Nanobody variants against putative oocyte-secreted protein 1 homolog

The target is putative oocyte-secreted protein 1 homolog, from Eutheria: MKTILGFKGLFYLHSLIWTCAGDWSAIQVHCTQFWFFARIKPTIFYNLYVNPDEVFLGDGCHVTHVLPNVYYEFFYHPHDCGIVTQPLQEVLLLKTKIRYISRDSTVRSEMPLSCVVHKQKCQ

The starting nanobody, numbered sequentially along the chain like the target, is: QVQLQESGGGLVQAGGSLRLSCTTSGFTSSIYYMSWFRQAPGEEREFVGAIHVKVGLTDYADSVKGRFTISRDNAKNTFYLQMNSLKTEDTAVYYCAAESGRVGDLTDPESYDYWGQGTQVTVSS

Backbone model:
Amino acid sequence: MKTILGFKGLFYLHSLIWTCAGDWSAIQVHCTQFWFFARIKPTIFYNLYVNPDEVFLGDGCHVTHVLPNVYYEFFYHPHDCGIVTQPLQEVLLLKTKIRYISRDSTVRSEMPLSCVVHKQKCQ
Amino acid sequence: QVQLQESGGGLVQAGGSLRLSCTTSGFTSSIYYMSWFRQAPGEEREFVGAIHVKVGLTDYADSVKGRFTISRDNAKNTFYLQMNSLKTEDTAVYYCAAESGRVGDLTDPESYDYWGQGTQVTVSS
């Protein structure tokens, strides 16, 4: 995980291994065609306790809400933050990432995120 | 002109249950969080729980987890606080509060723009 950039040649299941940079139980993602929601625990990146000003959604969007020492939230429109929208047959796939940048900029990490929006649901 | 009105407070015995209501009016589409706070005499307002209006996820203070539940009835523009297994230390004035898209700490009363008038809950031993 910390060596994602250096171990590309070792992974024949490339997308599975490179998508797991942290603790998946520390993240919730929900979305519709009108909003994107992500919630992370401060322990999301292995061996780190992150602060709200050190984590970003996509191309630089800040944390929108906090429950102190419990979680940090991102709530944005799907066209914000550099979120990529990929239409597929019956679904809309939203792709982005959580980025960690330490305050002195010496430590960086990323966790890719995706969220599926089901088009034309009858509910 | 968002307005909030609590109801459903009263006297209840320890171990009992009570359901509070928060009726909303005005332009509620601009509200992202609805939260419950409580205040006992001589104390500061204490966070009880919150619901994300768009996503529907709920969060609770440790002191009430497993006993209190926040829910919503969209048809009535009403949020509820179901309080079960009540204790004498739950005695307080309960307030509902709404936040209009400000970035902030959900447990801090200053993050909330709109407040109801409060409803008294008294738990007798």

Every structure and outcome here is computed rather than measured, with binding judged by scoring the interfaces of modelled complexes.

What happens with Y to L at position 33, in the binder's CDR1? Predicted affinity is lower than for the starting design, which remains the running best. Y33 hydrogen-bonds to target R39 and E73 and rests against H65 and E73, whereas leucine only grazes H65. Binder H52 picks up hydrogen bonds to R39 and E73, but it and binder K54 lose contact with target F75. Tyrosine's reach and hydroxyl seem hard to make up for.

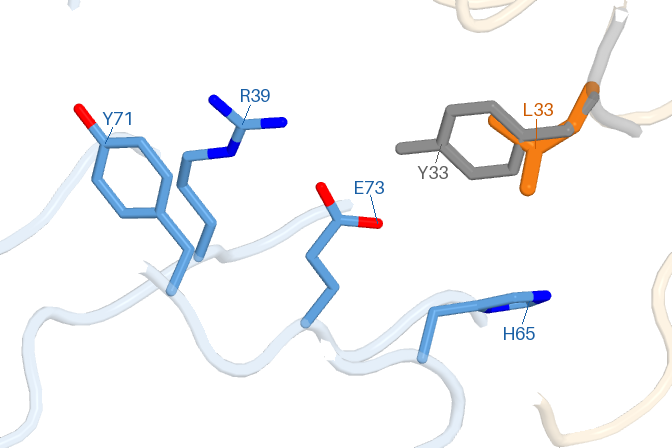
Y to L at position 33 beside target R39, H65, Y71 and E73, with the old side chain gray, the new one orange and target residues blue. Each close-up shows one of several predicted models, with close polar atoms joined by dashes; the text follows the consensus of the predictions, so the two can differ.

How does the binder respond to H to W at position 52 together with D to E at position 59, both in CDR2? The mutant ranks far worse. In the running best, H52 lies against target F37 and F75, while D59 forms a salt bridge with target R39 and touches L67. Both replacements are larger and might crowd the site, but the mutant cannot be placed reliably, and neither can be blamed alone.

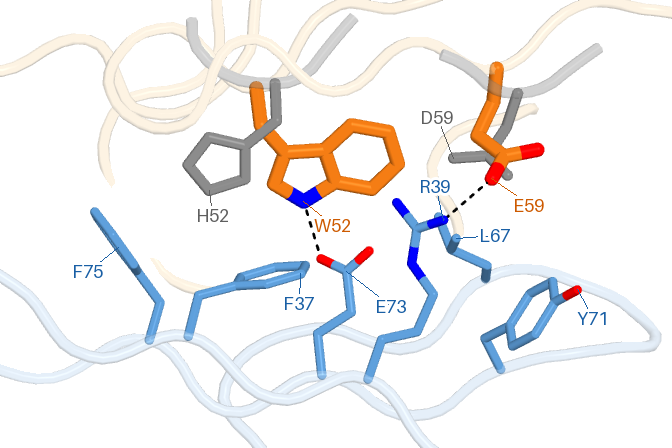
H to W at position 52 and D to E at position 59, with target F37, R39, L67 and F75.

What does L to Y at position 106, in CDR3, do? It is predicted to destabilize the complex greatly. L106 pairs its backbone with that of target V66 through hydrogen bonding, and with tyrosine no dependable binding arrangement emerges. Backbone pairing demands close alignment, which a bulky ring may disturb.

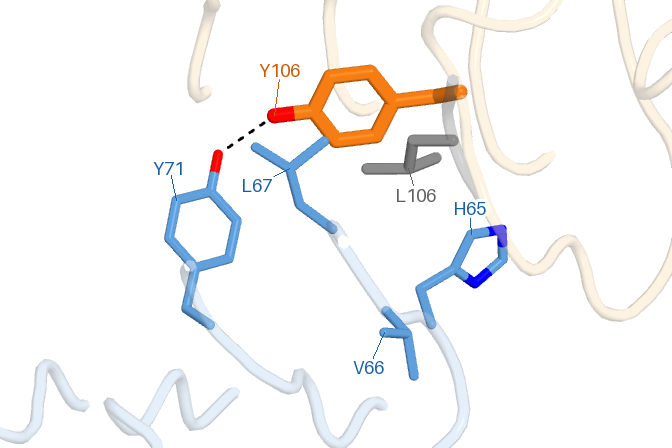
L to Y at position 106, near target H65, V66, L67 and Y71.

What follows from pairing Y to F at position 33 with R to Y at position 102, in CDR3? The mutant is far inferior by the score. Phenylalanine lacks the hydroxyl that Y33 offers to target R39 and E73, and R102 had made a backbone hydrogen bond to target H65. Losing the hydroxyl is a plausible cost, but the mutant's placement is uncertain and the two effects cannot be separated.

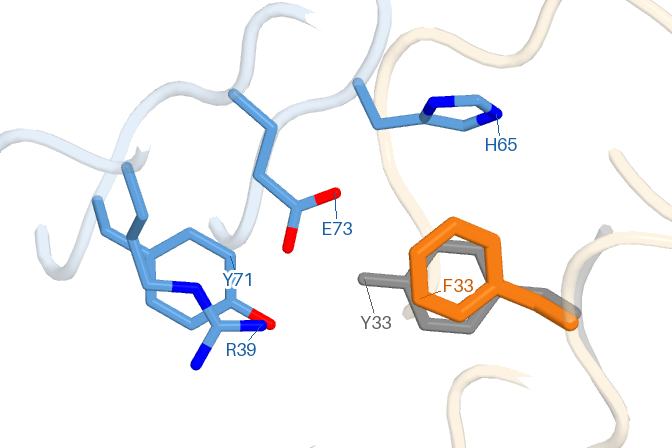
Y to F at position 33, laid onto the earlier design's pose, with target R39, H65, Y71 and E73.

How does L to H at position 57, in CDR2, compare? It ranks about the same, and the running best keeps leucine. L57 leans on target F37. Histidine preserves that contact and also touches and hydrogen-bonds to target H30. Elsewhere, binder L106 gains contact with target H65, while binder H52 loses target F37. The gains and losses may simply cancel.

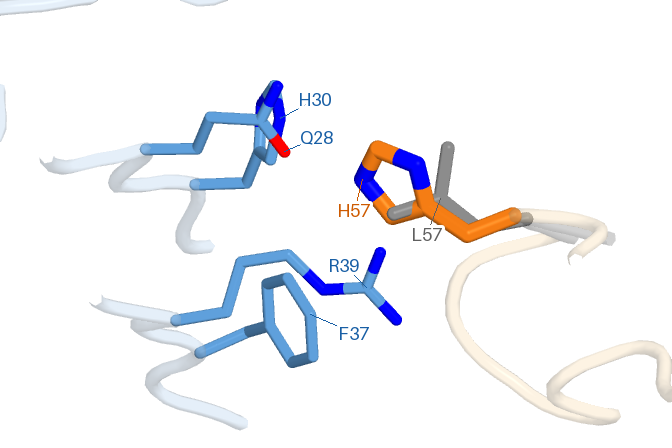
L to H at position 57, with target Q28, H30, F37 and R39.

What is the effect of V to I at position 55, also in CDR2? Predicted affinity is much lower. V55 nestles among target H30, W35, F37 and F75, and isoleucine keeps the contacts with W35, F37 and F75 but loses H30. This aromatic patch may have little room for an extra carbon, although so modest a change in contacts does not fully explain so large a drop.

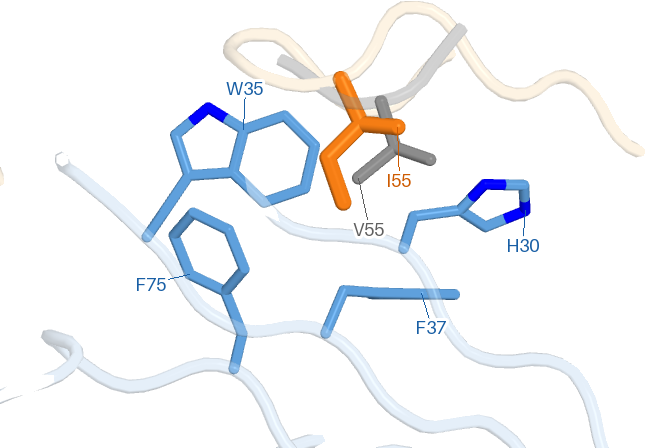
V to I at position 55, among target H30, W35, F37 and F75.

What about E to D at position 99, in CDR3? Predicted affinity is essentially unchanged, so E99 stays. Both acids hydrogen-bond to target H65, even though aspartate is a carbon shorter. The exact length of the acidic side chain appears to matter little here.

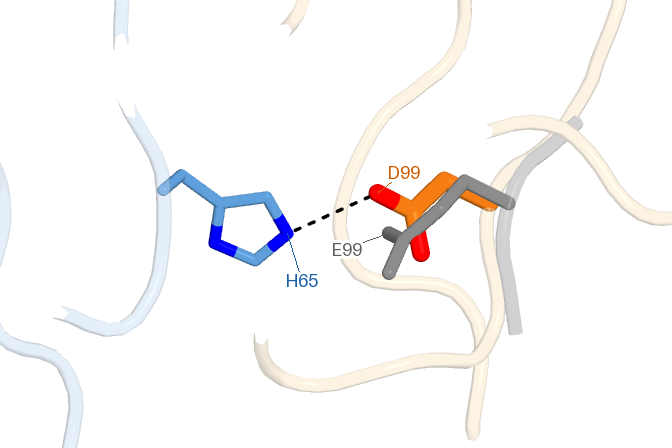
E to D at position 99, next to target H65.

How does L to F at position 106 fare? It ranks far worse than the running best. Phenylalanine lies against target V66 and L67, but the backbone hydrogen bonding to V66 disappears, as does the bond from the backbone of binder R102 to target H65. Taken with the tyrosine mutant, this suggests that a ring here pushes CDR3 out of alignment with the target strand.

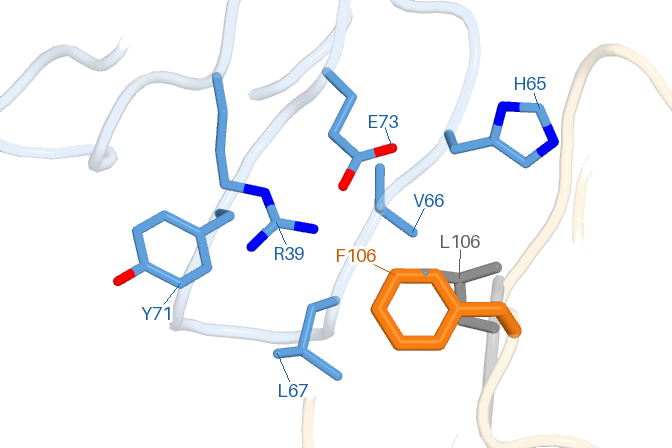
L to F at position 106, with target residues including H65, V66, L67 and Y71.

Where does Y to N at position 33 leave the design? It is inferior by the score. Asparagine is polar, yet it makes none of tyrosine's hydrogen bonds to target R39 and E73 and scarcely reaches H65. A new contact between binder L57 and target R39 does not compensate. A polar group probably helps here only if the side chain carries it far enough.

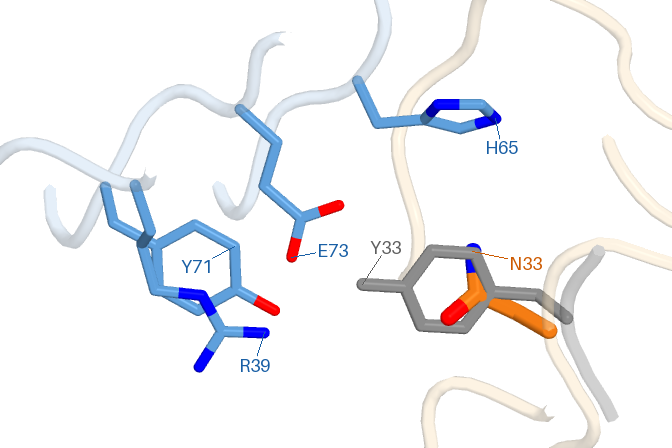
Y to N at position 33, beside target R39, H65, Y71 and E73.

And what of Y to P at position 33? This replacement is predicted to destabilize the complex severely. The model gives no trustworthy placement, so new contacts cannot be read. Proline has no means of reproducing tyrosine's hydrogen bonds to target R39 and E73, and its constrained backbone may also reshape CDR1.

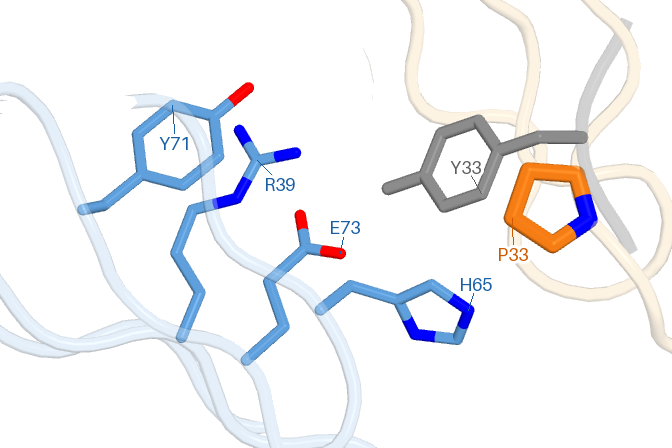
Y to P at position 33, with target R39, H65, Y71 and E73.

What comes of D to Y at position 105, in CDR3? Predicted affinity is higher, and this mutant becomes the running best. D105 touches only target P68, whereas tyrosine covers both V66 and P68. Binder L57 also gains contact with target R39, and binder L106 with target H65. Valine and proline present a nonpolar surface, which likely suits an aromatic ring better than a charged carboxylate.

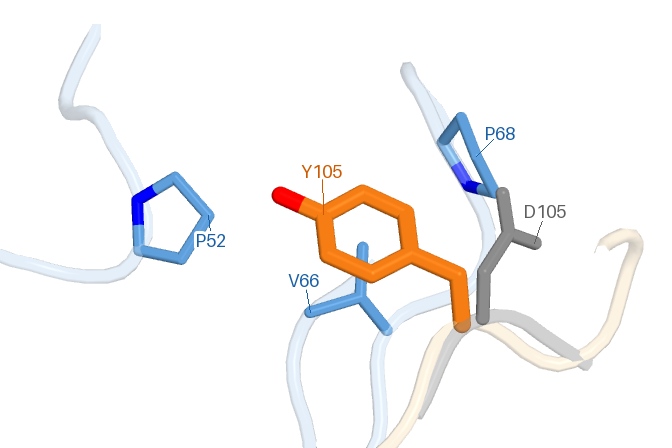
D to Y at position 105, near target P52, V66 and P68.

With Y105 in place, what do L to S at position 57 and L to F at position 106 do together? The mutant ranks far worse. In the running best, L57 touches target F37 and R39, while L106 touches target H65 and L67 and pairs with the V66 backbone. The mutant has no reliable fit to inspect. F106 alone was very costly in the starting design and may be enough to explain this, leaving serine's part unknown.

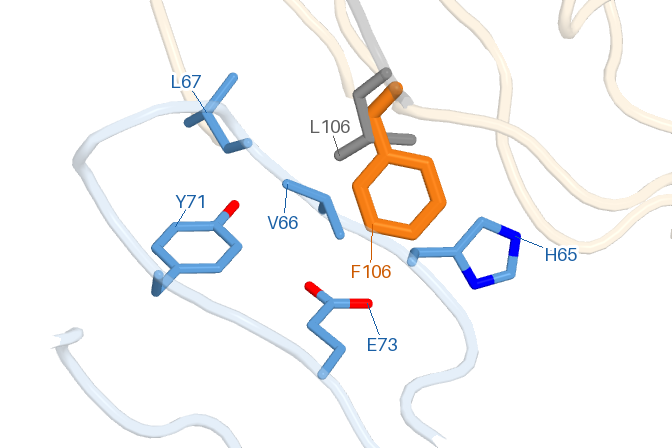
L to F at position 106, laid onto the earlier design's pose, with target H65, V66, L67, Y71 and E73.

How does Y to W at position 32, in CDR1, turn out? It is predicted to destabilize the complex relative to the running best. Y32 rests on target F75, and tryptophan extends over T64 and H65 as well. The wider contact does not account for the result, though it shows that touching more of the target need not improve a design.

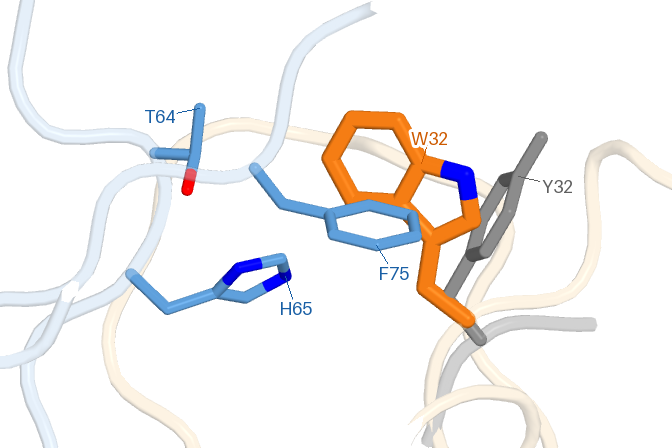
Y to W at position 32, beside target T64, H65 and F75.

What changes with T to M at position 107, in CDR3? Predicted affinity is lower, so threonine stays. Either side chain touches target P68, but the surroundings differ. Binder F47 and L106 gain contact with P68 while binder Y105 loses it, and binder L57 and D59 part from target R39 and L67, respectively. The longer methionine may unsettle its neighbours' packing without reaching any new partner itself.

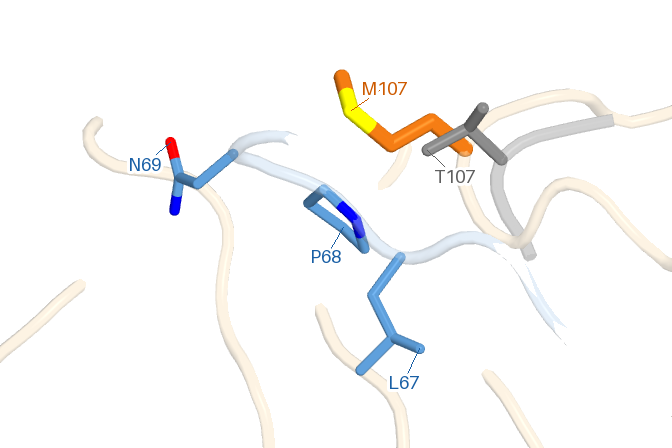
T to M at position 107, with target L67, P68 and N69.

What results from L to H at position 57 combined with Y to F at position 105? By the score, the mutant is far inferior. L57 had met target F37 and R39, and Y105 target V66 and P68, but the new complex is too uncertain to show what survives. H57 made little difference in the starting design, so the cause could be the missing hydroxyl at position 105 or the combination. F105 is not tested alone.

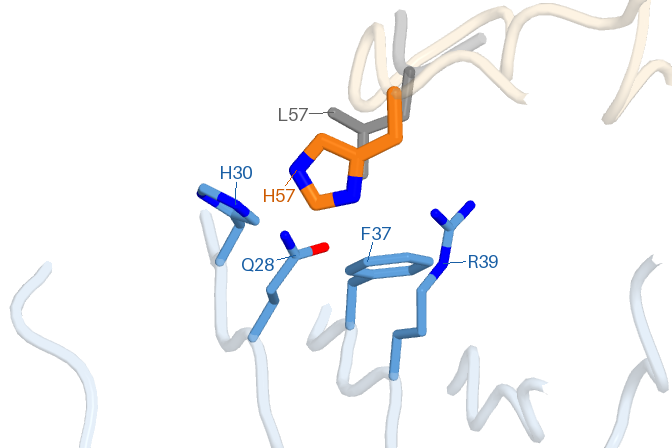
L to H at position 57, near target Q28, H30, F37 and R39.

How do Y to F at position 32 and K to V at position 54, in CDR2, perform as a pair? They are predicted to stabilize the complex, and both join Y105 in the running best. Y32 and K54 each touched target F75. Their replacements keep that contact, with F32 adding target H65 and V54 adding target W35, while binder L57 loses target R39. Less polar side chains plausibly suit this aromatic surface, but neither replacement can be credited separately.

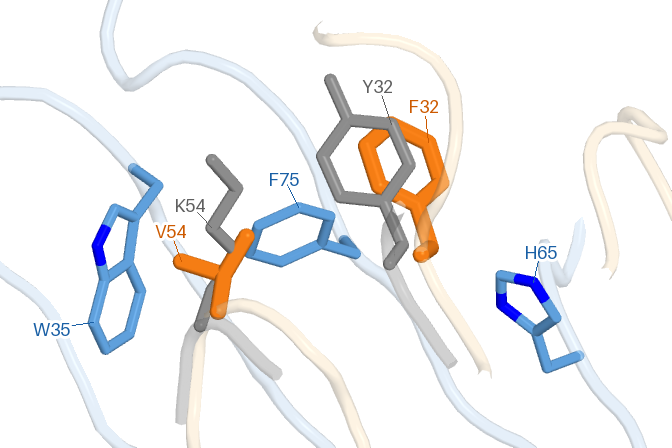
Y to F at position 32 and K to V at position 54, with target W35, H65 and F75.

What does E to L at position 99 bring? The mutant ranks better and becomes the running best. Glutamate's hydrogen bond to target H65 gives way to leucine packing against the same residue. The backbone of binder G101 now hydrogen-bonds to H65, and binder R102 bonds to the backbone of target F75. Leucine may avoid the cost of partly burying a charge, which aspartate would share, while H65 still finds a polar partner.

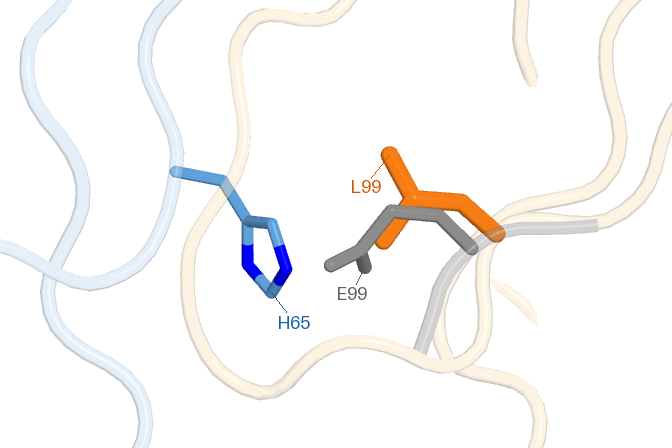
E to L at position 99, next to target H65.

The best design overall carries Y to F at position 32, K to V at position 54, E to L at position 99 and D to Y at position 105. It ranks far better than the start, and its interface is predicted with confidence. Its sequence is: QVQLQESGGGLVQAGGSLRLSCTTSGFTSSIFYMSWFRQAPGEEREFVGAIHVVVGLTDYADSVKGRFTISRDNAKNTFYLQMNSLKTEDTAVYYCAALSGRVGYLTDPESYDYWGQGTQVTVSS

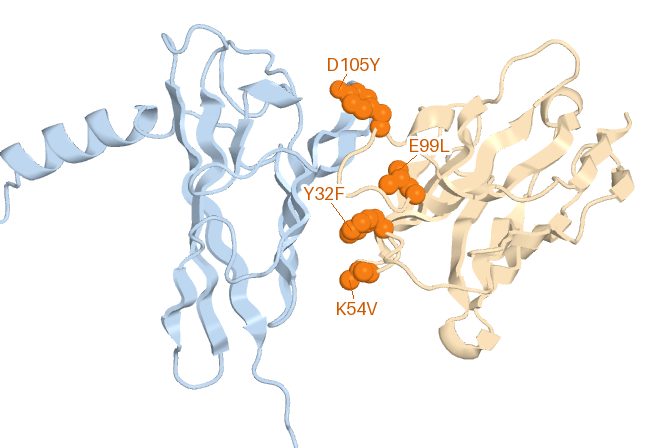
The whole final complex, with the target pale blue, the binder pale orange and the side chains that differ from the start as orange spheres.

The predictions favor a binder that keeps a polar centre and surrounds it with well-fitted nonpolar side chains. At that centre, binder Y33 hydrogen-bonds to target R39 and E73, supported by binder D59 on R39 and binder H52 on E73. The target's aromatic patch of W35, F37 and F75 is covered by binder F32, H52, V54, V55 and L57, with valine strongly preferred to isoleucine at position 55.

In CDR3, the predictions favor backbone pairing of binder G104 and L106 with the target strand at T64 and V66, a leucine at position 99 against target H65, and a tyrosine at position 105 over target V66 and P68. They argue against shorter side chains or proline at position 33, aromatic rings at position 106, and added bulk at positions 32, 55 and 107 or at 52 and 59 together. Nonpolar contact appears to pay where it fits without disturbing the hydrogen bonds of the polar centre and the paired backbones.